# Side-chain replacements in an antibody Fv against a PqqD family protein

The target is a PqqD family protein from Bacillaceae.

Target sequence: MLLNEELARDCFYQVNKENTCKELNSQMYIWNQQNNTYYKIGEIGTVIWEYCKYPISEQQIVAMLMEDYEVSKEECEQQVEYFLAELLADNLLVKVDLKGCLE

Starting antibody Fv: VH: EVQLVQSGAEVKKPGSSVKVSCKASGGTFRWYAISWVRQAPGQGLEWMGGINPRYGTTNYAQKFQGRVTITADESTSTAYMELSSLRSEDTAVYYCARGRYLTLPFDADSWGQGTLVTVSS VL: NFMLTQPHSVSESPGKTVTISCTRSSGSEFFLVAYWYQQRPGSAPTTVIYRINERPSGVPDRFSGSIDSSSNSASLTISGLKTEDEADYYCQSLDFDLDAAVFGGGTKLTVL

Co-folded model of the target and the binder:
């Protein structure tokens, strides 16, 4: 069924390990030496960052967040999608090929 | 090329408010933060605050907290800075600036032409 | 909650090289990030260096930026000075503790 095949093609994400993390006052800062600047991420973003230390899919991130936080699935999916897109655009996160995202 | 075009000069009385606009052209408005910096006559640059239009979040310098309101209208690609309870020391040129990195309090690669606001009794 | 200190003025002859310093006061555990703005009299600022050493499109490569971690300072270097380089120059950094931008007081460059 087409829906099951689409789910099997989920991509995985991992932090770009070339960036340096620093925590100050319960805030996570990421130094990106390619961009010569810091990126500040909030409390929820820090949780997602920690999940991404190992390859993880968007769906897994959403599932883990919903275990710990009171949020609708639809809102969580949207916020996670935005956050991952920002991190990818600034090379803070990379897509990981775990058997070519099942391709 | 990005251009930031600000509204014209204004003369205001003490105790009133001013709202300065900054229209951006070029690039996608949602991907850029708009920030505001002022310069009193003969003085240096002073950061006021900014807005992240993608998330609608604002950040204000402590000195202006409670008097400044920064908003954005994505449909017109325009940001606004409103300063209330004006005093004579608020006489300055007000600049908008644009930057790419939305999580920073200030990141500027382009500047508006400036808007002179004169507060006189 | 730091300050950025710049010399009030510098001068140098056409064709020569000038360096403008920008020293961050103590108290930060963050790497220094520095932006540089040029402001000619009666004009808006323009960005000549953003983040340590990157130039926006259209800025000549005779403008360069650097960081010296040991002195907690940033520098703007302008080589091959031209009379049109005569302007005020401001450094700016970020105070992540206060979530704020910090500007230096500005340096007037005179090209004689």
């Amino acid at each position: 069924m087409l829906l099951n095949e689409e789910l099997a093609r989920d991509c995985f994400y991992q932090v770009n390990k070339e960036n340096t993390c620093k925590e100050l006052n319960s805030q996570m800062y990421i130094w990106n030496q390619q961009n010569n600047t810091y990126y500040k991420i909030g409390e929820i973003g820090t949780v997602i960052w920690e999940y991404c230390k190992y390859p993880i899919s968007e769906q897994q991130i959403v599932a883990m967040l919903m275990e710990d936080y009171e949020v609708s699935k639809e809102e969580c999916e949207q916020q996670v999608e935005y956050f991952l897109a920002e991190l990818l655009a600034d090379n803070l996160l990379v897509k990981v090929d775990l058997k070519g995202c099942l391709e | 090329e990005v251009q930031l075009v600000q509204s014209g000069a204004e003369v205001k009385k003490p105790g009133s408010s001013v709202k300065v606009s900054c229209k951006a052209s070029g690039g996608t408005f949602r991907w850029y933060a708009i920030s505001w910096v002022r310069q009193a006559p003969g003085q240096g640059l002073e950061w006021m605050g900014g807005i992240n239009p993608r998330y609608g979040t604002t950040n204000y310098a402590q000195k202006f907290q409670g008097r400044v309101t920064i908003t954005a209208d994505e449909s017109t690609s325009t940001a606004y800075m409103e300063l209330s309870s004006l005093r004579s020391e608020d006489t300055a040129v007000y600049y908008c600036a644009r930057g790419r990195y939305l999580t920073l309090p200030f990141d500027a690669d382009s500047w508006g032409q400036g808007t002179l606001v004169t507060v006189s009794s | 909650n730091f300050m950025l200190t710049q010399p009030h003025s510098v001068s140098e002859s056409p064709g020569k090289t000038v360096t403008i310093s920008c020293t961050r006061s103590s108290g930060s555990e963050f790497f220094l990030v520095a932006y540089w703005y040029q402001q000619r009299p009666g004009s808006a600022p323009t960005t000549v260096i953003y983040r340590i050493n990157e130039r926006p499109s259209g800025v000549p490569d005779r403008f360069s930026g650097s960081i010296d971690s040991s002195s907690n300072s940033a520098s703007l270097t302008i080589s091959g000075l031209k009379t049109e380089d005569e302007a005020d120059y401001y450094c700016q950094s970020l105070d992540f503790d206060l979530d704020a931008a910090v500007f230096g007081g500005g340096t007037k460059l005179t090209v004689l």

Nothing here was measured in an experiment: structures and binding outcomes alike are computed predictions.

## Step 1: H:Thr103Tyr

Does H:Thr103Tyr gain or lose affinity relative to the starting design? (H: and L: mark the antibody's heavy and light chains, each numbered sequentially; target residues have no prefix.)

Prediction: It loses affinity. H:Thr103, in CDR-H3, only grazes target Tyr39 and Lys40. With tyrosine there, the complex cannot be modelled reliably, so the contacts do not reveal the cause. The starting design remains the current lead.

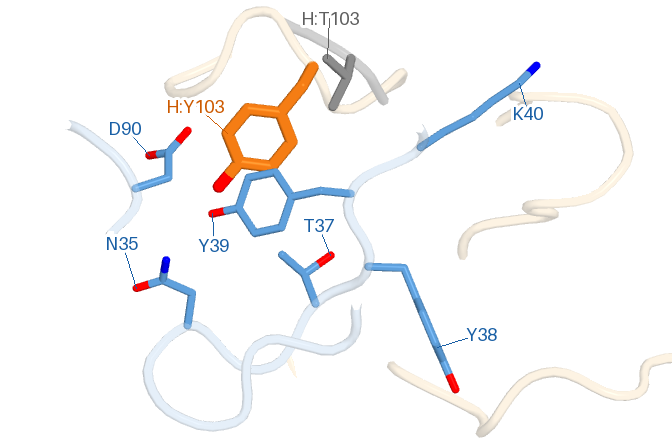
H:Thr103Tyr overlaid on the starting pose near target Tyr39 and Lys40, with the old side chain gray, the new one orange and target residues blue. In every panel, a dashed line is a polar contact in that particular model; the text follows the consensus of the predictions, so the two can differ.

## Step 2: L:Val33Phe

Is binding preserved, improved or reduced following L:Val33Phe?

Prediction: Reduced. L:Val33, in CDR-L1, rests against target Trp31, while the phenylalanine variant has no dependable placement. Both side chains are hydrophobic, so the ring may simply need more room than the site offers. Valine stays.

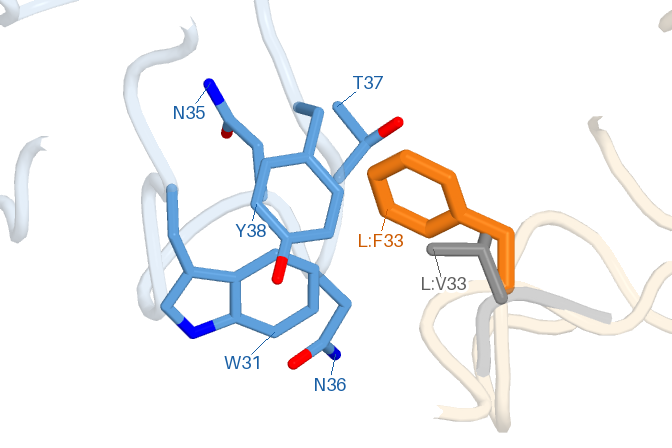
L:Val33Phe overlaid on the starting pose, with target Trp31, Thr37 and Tyr38.

## Step 3: L:Asp97Phe

Does L:Asp97Phe count as a gain, a loss or neutral for binding?

Prediction: A loss. L:Asp97, in CDR-L3, makes only glancing contact with target Leu24 and Asn25, and the variant's binding geometry is uncertain. A position at the rim may suit a water-loving carboxylate better than an exposed hydrophobic ring. The replacement is dropped.

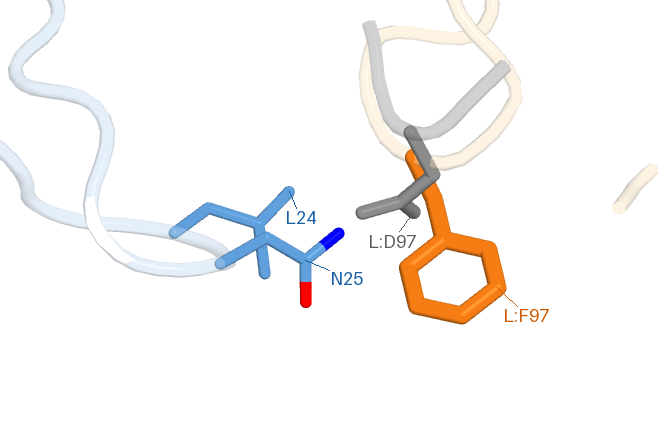
L:Asp97Phe beside target Leu24 and Asn25.

## Step 4: H:Tyr101Asn

Is H:Tyr101Asn an upgrade over the current lead for binding?

Prediction: Yes, a large one. In CDR-H3, H:Tyr101 lies against target Tyr39 and Asp90. Asparagine keeps the Tyr39 contact and hydrogen-bonds to Thr37 and the backbone of Tyr38. Nearby, H:Thr103 now settles against Tyr39 and Lys40 and bonds to the Lys40 backbone.

The short amide, able to both donate and accept hydrogen bonds, probably lets the loop fit this target strand more closely. This variant becomes the current lead.

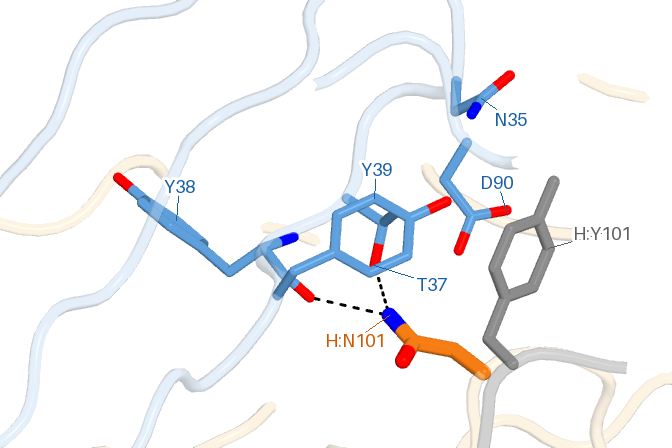
H:Tyr101Asn with target Thr37, Tyr38, Tyr39 and Asp90.

## Step 5: H:Thr103Tyr

What does H:Thr103Tyr do to affinity with H:Asn101 in place?

Prediction: It lowers it sharply. Threonine here contacts target Tyr39 and Lys40 and hydrogen-bonds to the Lys40 backbone. The tyrosine variant yields no trustworthy complex, leaving it unclear how the larger side chain affects that fit. The lead is unchanged.

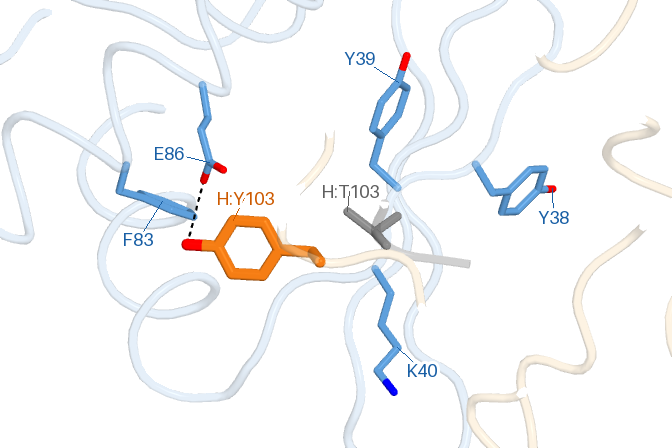
H:Thr103Tyr with target Tyr39, Lys40, Phe83 and Glu86.

## Step 6: H:Asn101Ile + L:Val33Tyr

Does H:Asn101Ile + L:Val33Tyr gain or lose affinity against the current lead?

Prediction: It loses a great deal. Isoleucine cannot make the side-chain hydrogen bonds that H:Asn101 offers target Thr37 and the Tyr38 backbone. Tyrosine adds bulk where L:Val33 meets Trp31 and Tyr38. Either could hurt, but they change together and no reliable structure emerges. Neither is kept.

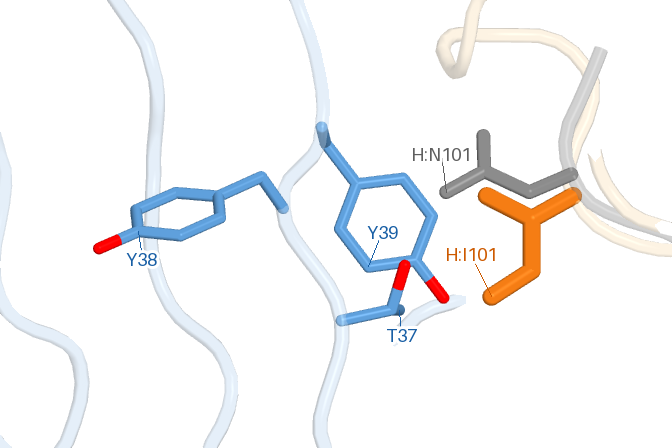
H:Asn101Ile overlaid on the lead's pose, with target Thr37, Tyr38 and Tyr39.

## Step 7: L:Phe31Met + L:Asp97Tyr

Is binding preserved, improved or reduced after L:Phe31Met + L:Asp97Tyr?

Prediction: Greatly reduced. L:Phe31, in CDR-L1, nestles against target Trp31 and Tyr38, with a backbone hydrogen bond to Tyr38, whereas L:Asp97 just brushes Leu24. The variant cannot be placed with confidence. Flexible methionine may match those aromatic rings less well, though the new tyrosine could share the blame. Both are discarded.

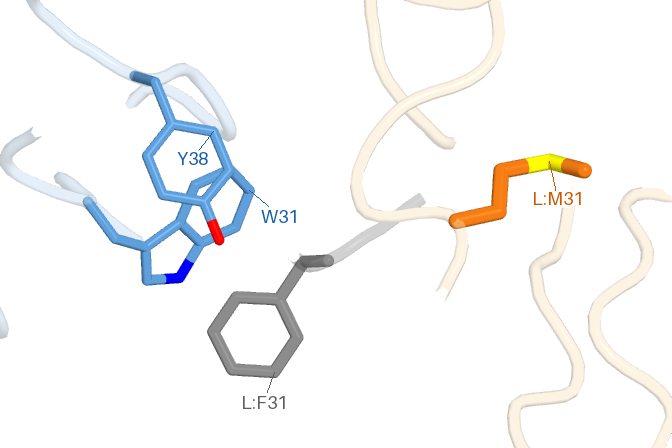
L:Phe31Met overlaid on the lead's pose, with target Trp31 and Tyr38.

## Step 8: H:Leu104Tyr + L:Asp97Ser

For binding, is H:Leu104Tyr + L:Asp97Ser a gain, a loss or neutral?

Prediction: A large loss. H:Leu104, in CDR-H3, leans on target Tyr38, and L:Asp97 hardly reaches Leu24. The variant's pose is too uncertain to read new contacts. Tyrosine might crowd the target strand, but its effect cannot be separated from that of removing the aspartate's charge. The lead stands.

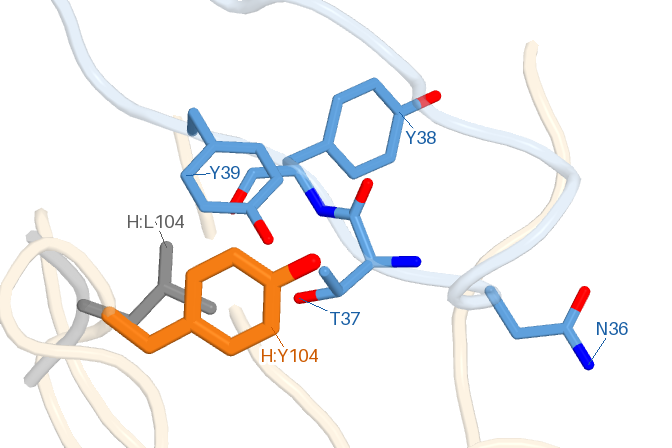
H:Leu104Tyr overlaid on the lead's pose, with target Asn36, Thr37, Tyr38 and Tyr39.

## Step 9: H:Tyr55Met + L:Asp99Gly

Is H:Tyr55Met + L:Asp99Gly a binding upgrade over the current lead?

Prediction: No, it is a steep downgrade. H:Tyr55, in CDR-H2, hydrogen-bonds to target Glu86, and L:Asp99, in CDR-L3, forms a salt bridge with Lys40. Methionine lacks the hydroxyl and glycine the charge, so two polar links are presumably lost. No dependable complex is obtained, and the cost of each replacement is unknown. Neither carries forward.

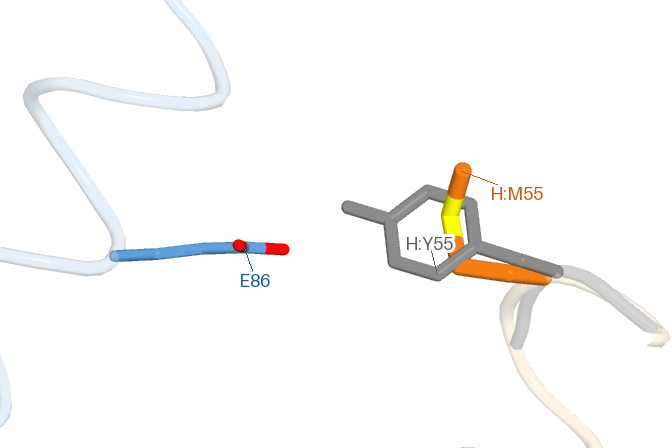
H:Tyr55Met overlaid on the lead's pose, with target Glu86.

## Step 10: H:Thr103Tyr + H:Ala108Phe

What does H:Thr103Tyr + H:Ala108Phe do to affinity for the target?

Prediction: It raises it. H:Tyr103 retains threonine's contacts with target Tyr39 and Lys40 and bonds backbone to backbone with Lys40. It also reaches Ile41 and the helical residues Tyr82, Phe83, Glu86 and Leu87, a largely hydrophobic pocket that plausibly suits an aromatic ring.

The antibody shifts on the target. H:Arg30 and H:Trp31 engage Gln78, and H:Trp31 gains a backbone hydrogen bond to Tyr82. Meanwhile H:Arg54 and H:Tyr55 lose their links to Glu86, and H:Asn101 its bond to Thr37.

Position H:108, also in CDR-H3, has no lasting target contact as either alanine or phenylalanine. Yet the tyrosine alone fares badly in step 5, so phenylalanine may act indirectly, perhaps by shaping the loop. The pair is carried forward together as the current lead.

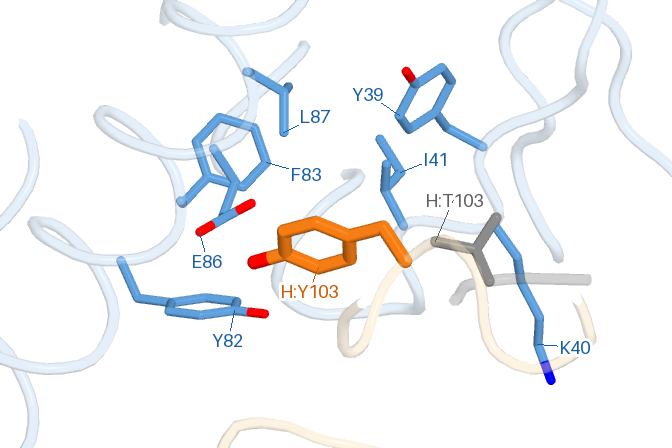
H:Thr103Tyr with target Tyr39, Lys40, Ile41, Tyr82, Phe83, Glu86 and Leu87.

## Step 11: H:Arg54Leu

Does H:Arg54Leu gain or lose affinity relative to the current lead?

Prediction: It gains affinity. In the shifted pose, H:Arg54 of CDR-H2 forms a salt bridge with target Glu75. Leucine gives that up and lies against Gln79, while neighbouring H:Tyr55 picks up Ile44. Exposed salt bridges often contribute little because water competes for both charges, so close packing on this helical surface may be worth more. Leucine joins the lead.

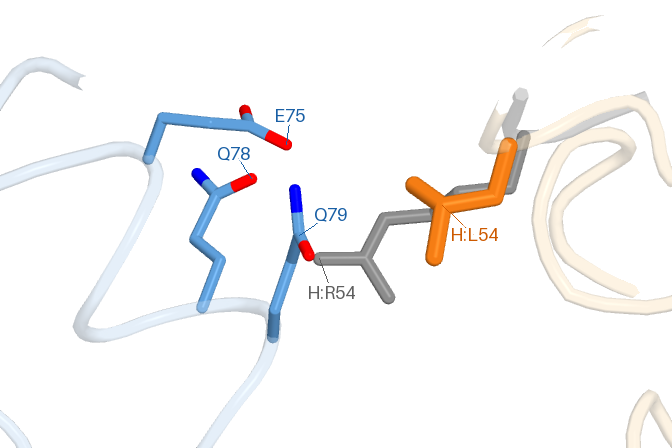
H:Arg54Leu with target Glu75, Gln78 and Gln79.

## Step 12: H:Tyr103Trp

Following H:Tyr103Trp, is binding preserved, improved or reduced?

Prediction: Reduced. Tryptophan touches the same pocket residues as tyrosine and keeps the backbone bond with target Lys40, but L:Tyr35 loses its hydrogen bond to Thr37. The local contacts do not explain the decline, although the larger ring might nudge the light chain out of position. Tyrosine stays.

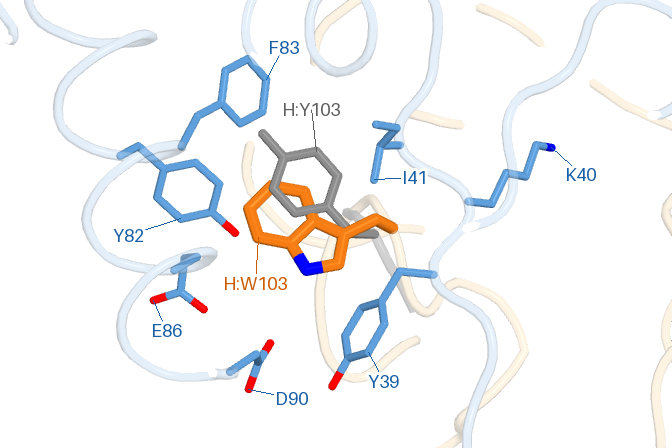
H:Tyr103Trp with target Tyr39, Lys40, Ile41, Tyr82, Phe83 and Glu86.

## Step 13: L:Glu29Ser

Should L:Glu29Ser be labelled a gain, a loss or neutral for binding?

Prediction: Neutral. Glutamate and serine at this CDR-L1 position both hydrogen-bond to target Lys22 through the backbone, which probably explains why the side chain matters little. Elsewhere, H:Tyr55 loses touch with Ile44. With no clear advantage, the replacement is not adopted.

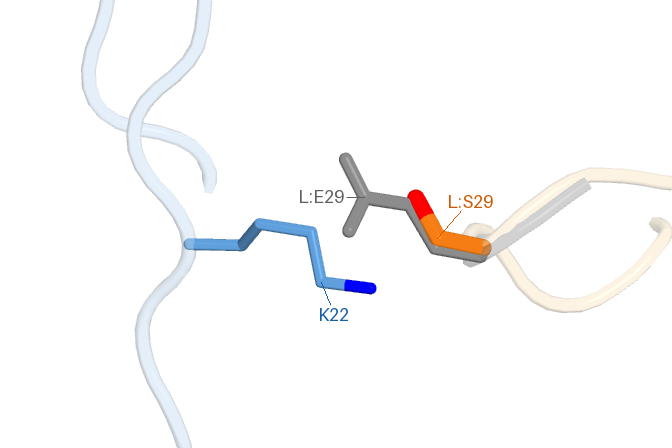
L:Glu29Ser beside target Lys22.

## Step 14: L:Val33Gln

Is L:Val33Gln an upgrade on the current lead's binding?

Prediction: No, it is a sideways move. Valine sits against target Thr37 and Tyr38. Glutamine keeps the Tyr38 contact and hydrogen-bonds to the Asn36 backbone, but H:Tyr55 parts from Ile44 and L:Tyr35 no longer bonds to Thr37. These changes may roughly cancel. The lead keeps valine.

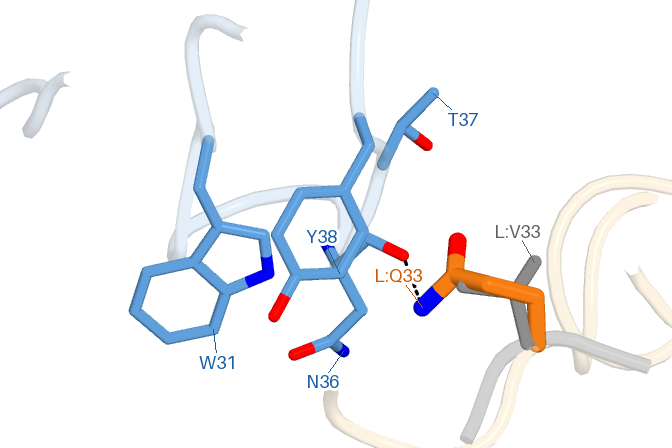
L:Val33Gln with target Trp31, Asn36, Thr37 and Tyr38.

## Step 15: H:Tyr103Gly + L:Val33Tyr

How does H:Tyr103Gly + L:Val33Tyr affect affinity?

Prediction: It lowers it greatly. Glycine removes the ring lodged between target Tyr39 and the helix bearing Tyr82 and Phe83, while tyrosine enlarges a residue lying against Thr37 and Tyr38. No convincing bound arrangement results. An emptied pocket and a crowded strand are both plausible causes, and this pair cannot distinguish them. The lead is retained.

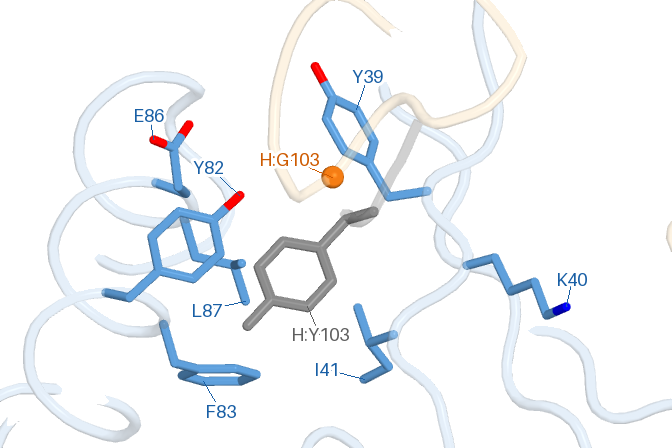
H:Tyr103Gly overlaid on the lead's pose, with target Tyr39, Ile41, Tyr82, Phe83 and Leu87.

## Step 16: H:Trp31Arg

Compared with the current lead, does H:Trp31Arg gain or lose affinity?

Prediction: It loses affinity. H:Trp31, in CDR-H1, covers target Gln78, Gln79 and Tyr82. Arginine retains only the packing and backbone hydrogen bond with Tyr82. H:Tyr55 also loses its bond to Gln79, although H:Pro105 gains contact with Lys40. A broad, flat indole seems to fit this helix face better than a flexible charged chain. Tryptophan is kept.

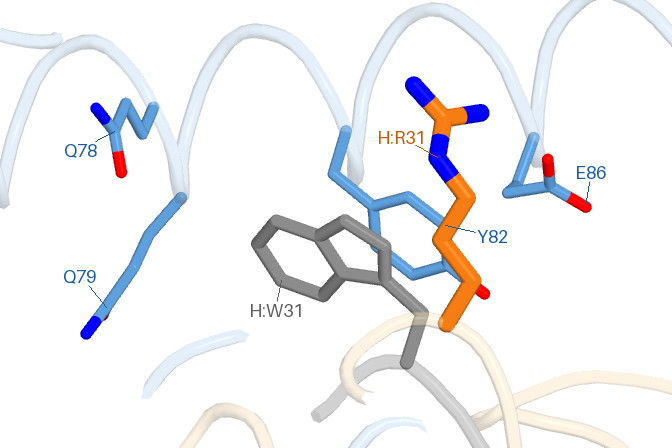
H:Trp31Arg with target Gln78, Gln79, Tyr82 and Glu86.

## Step 17: H:Leu104Asp + L:Ile52Leu

Is binding preserved, improved or reduced with H:Leu104Asp + L:Ile52Leu?

Prediction: Reduced. Position H:104 still contacts target Tyr39, and L:52, in CDR-L2, still contacts Asn36. L:Leu32 adds a backbone hydrogen bond to Asn36, but L:Val33 and L:Tyr35 lose their links to Thr37, and H:Tyr55 leaves Ile44. Shielding aspartate's charge from water may be costly, though neither replacement is tested alone. Both are set aside.

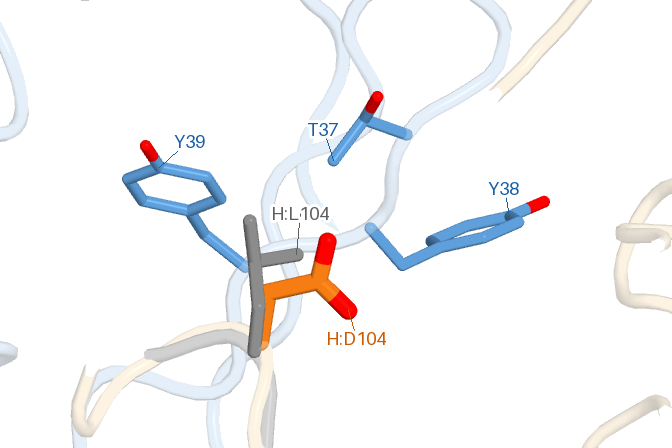
H:Leu104Asp with target Thr37, Tyr38 and Tyr39.

## Step 18: H:Tyr103Gly

Is H:Tyr103Gly by itself a gain, a loss or neutral for binding?

Prediction: A large loss. Where tyrosine spans the pocket from strand to helix, glycine merely skims target Tyr38, Tyr39 and Lys40. H:Tyr55 also loses its packing against Gln79, and L:Tyr35 its bond to Thr37. This single replacement suggests that the ring anchors the current pose and steadies contacts beyond its own. Tyrosine remains.

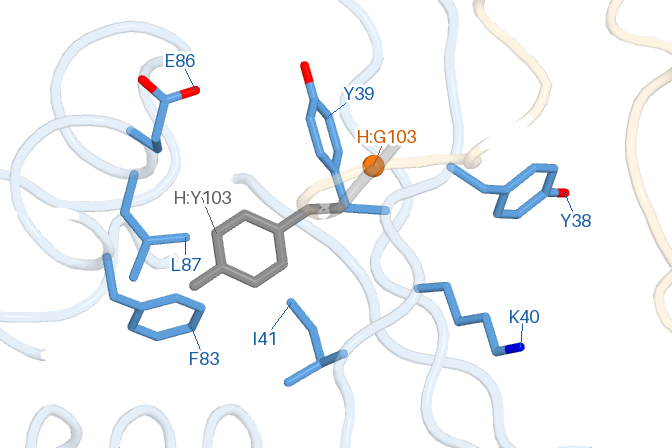
H:Tyr103Gly with target Tyr38, Tyr39, Lys40, Ile41, Phe83 and Leu87.

## The final design

The best design overall is the lead from step 11, carrying H:Arg54Leu + H:Tyr101Asn + H:Thr103Tyr + H:Ala108Phe. It is predicted to bind far better than the start, and its interface is modelled with confidence.

Final sequence: VH: EVQLVQSGAEVKKPGSSVKVSCKASGGTFRWYAISWVRQAPGQGLEWMGGINPLYGTTNYAQKFQGRVTITADESTSTAYMELSSLRSEDTAVYYCARGRNLYLPFDFDSWGQGTLVTVSS VL: NFMLTQPHSVSESPGKTVTISCTRSSGSEFFLVAYWYQQRPGSAPTTVIYRINERPSGVPDRFSGSIDSSSNSASLTISGLKTEDEADYYCQSLDFDLDAAVFGGGTKLTVL

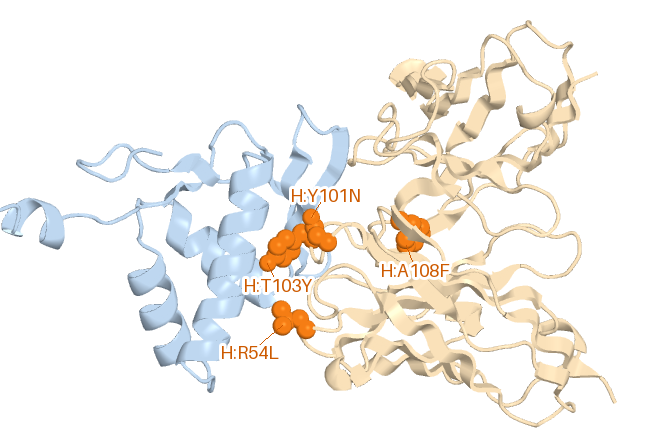
The whole final complex, with the target pale blue, the antibody pale orange and side chains that differ from the start as orange spheres.

## What does this target want from a binder?

The predictions favor tyrosine at H:103, between the target's Tyr39 strand and Tyr82 helix, but only in the company of H:Phe108. Tryptophan does worse there and glycine far worse. At H:101 they favor small, polar asparagine, which hydrogen-bonds to Glu86 in the final pose. Along the helical surface, they prefer the broad ring of H:Trp31 and the compact, hydrophobic H:Leu54 to arginine at either position, with H:Tyr55 contacting Ile44 and Gln79.

On the strands, the modelled interface gathers the aromatic L:Phe30, L:Phe31 and L:Phe96 around target Tyr38, sets hydrophobic H:Leu104 against Tyr39, and pairs acidic L:Asp99 with Lys40. Support for these is less direct, since each is either unchanged throughout or replaced only as part of a pair.

The predictions tolerate serine at L:29 and glutamine at L:33. They disfavor every variant with an aromatic ring at L:33 or L:97, though the uncertain structures leave the reason open. A large side chain is favored where the pose gives it a surface to fit, so each replacement needs to be judged in the design that will carry it.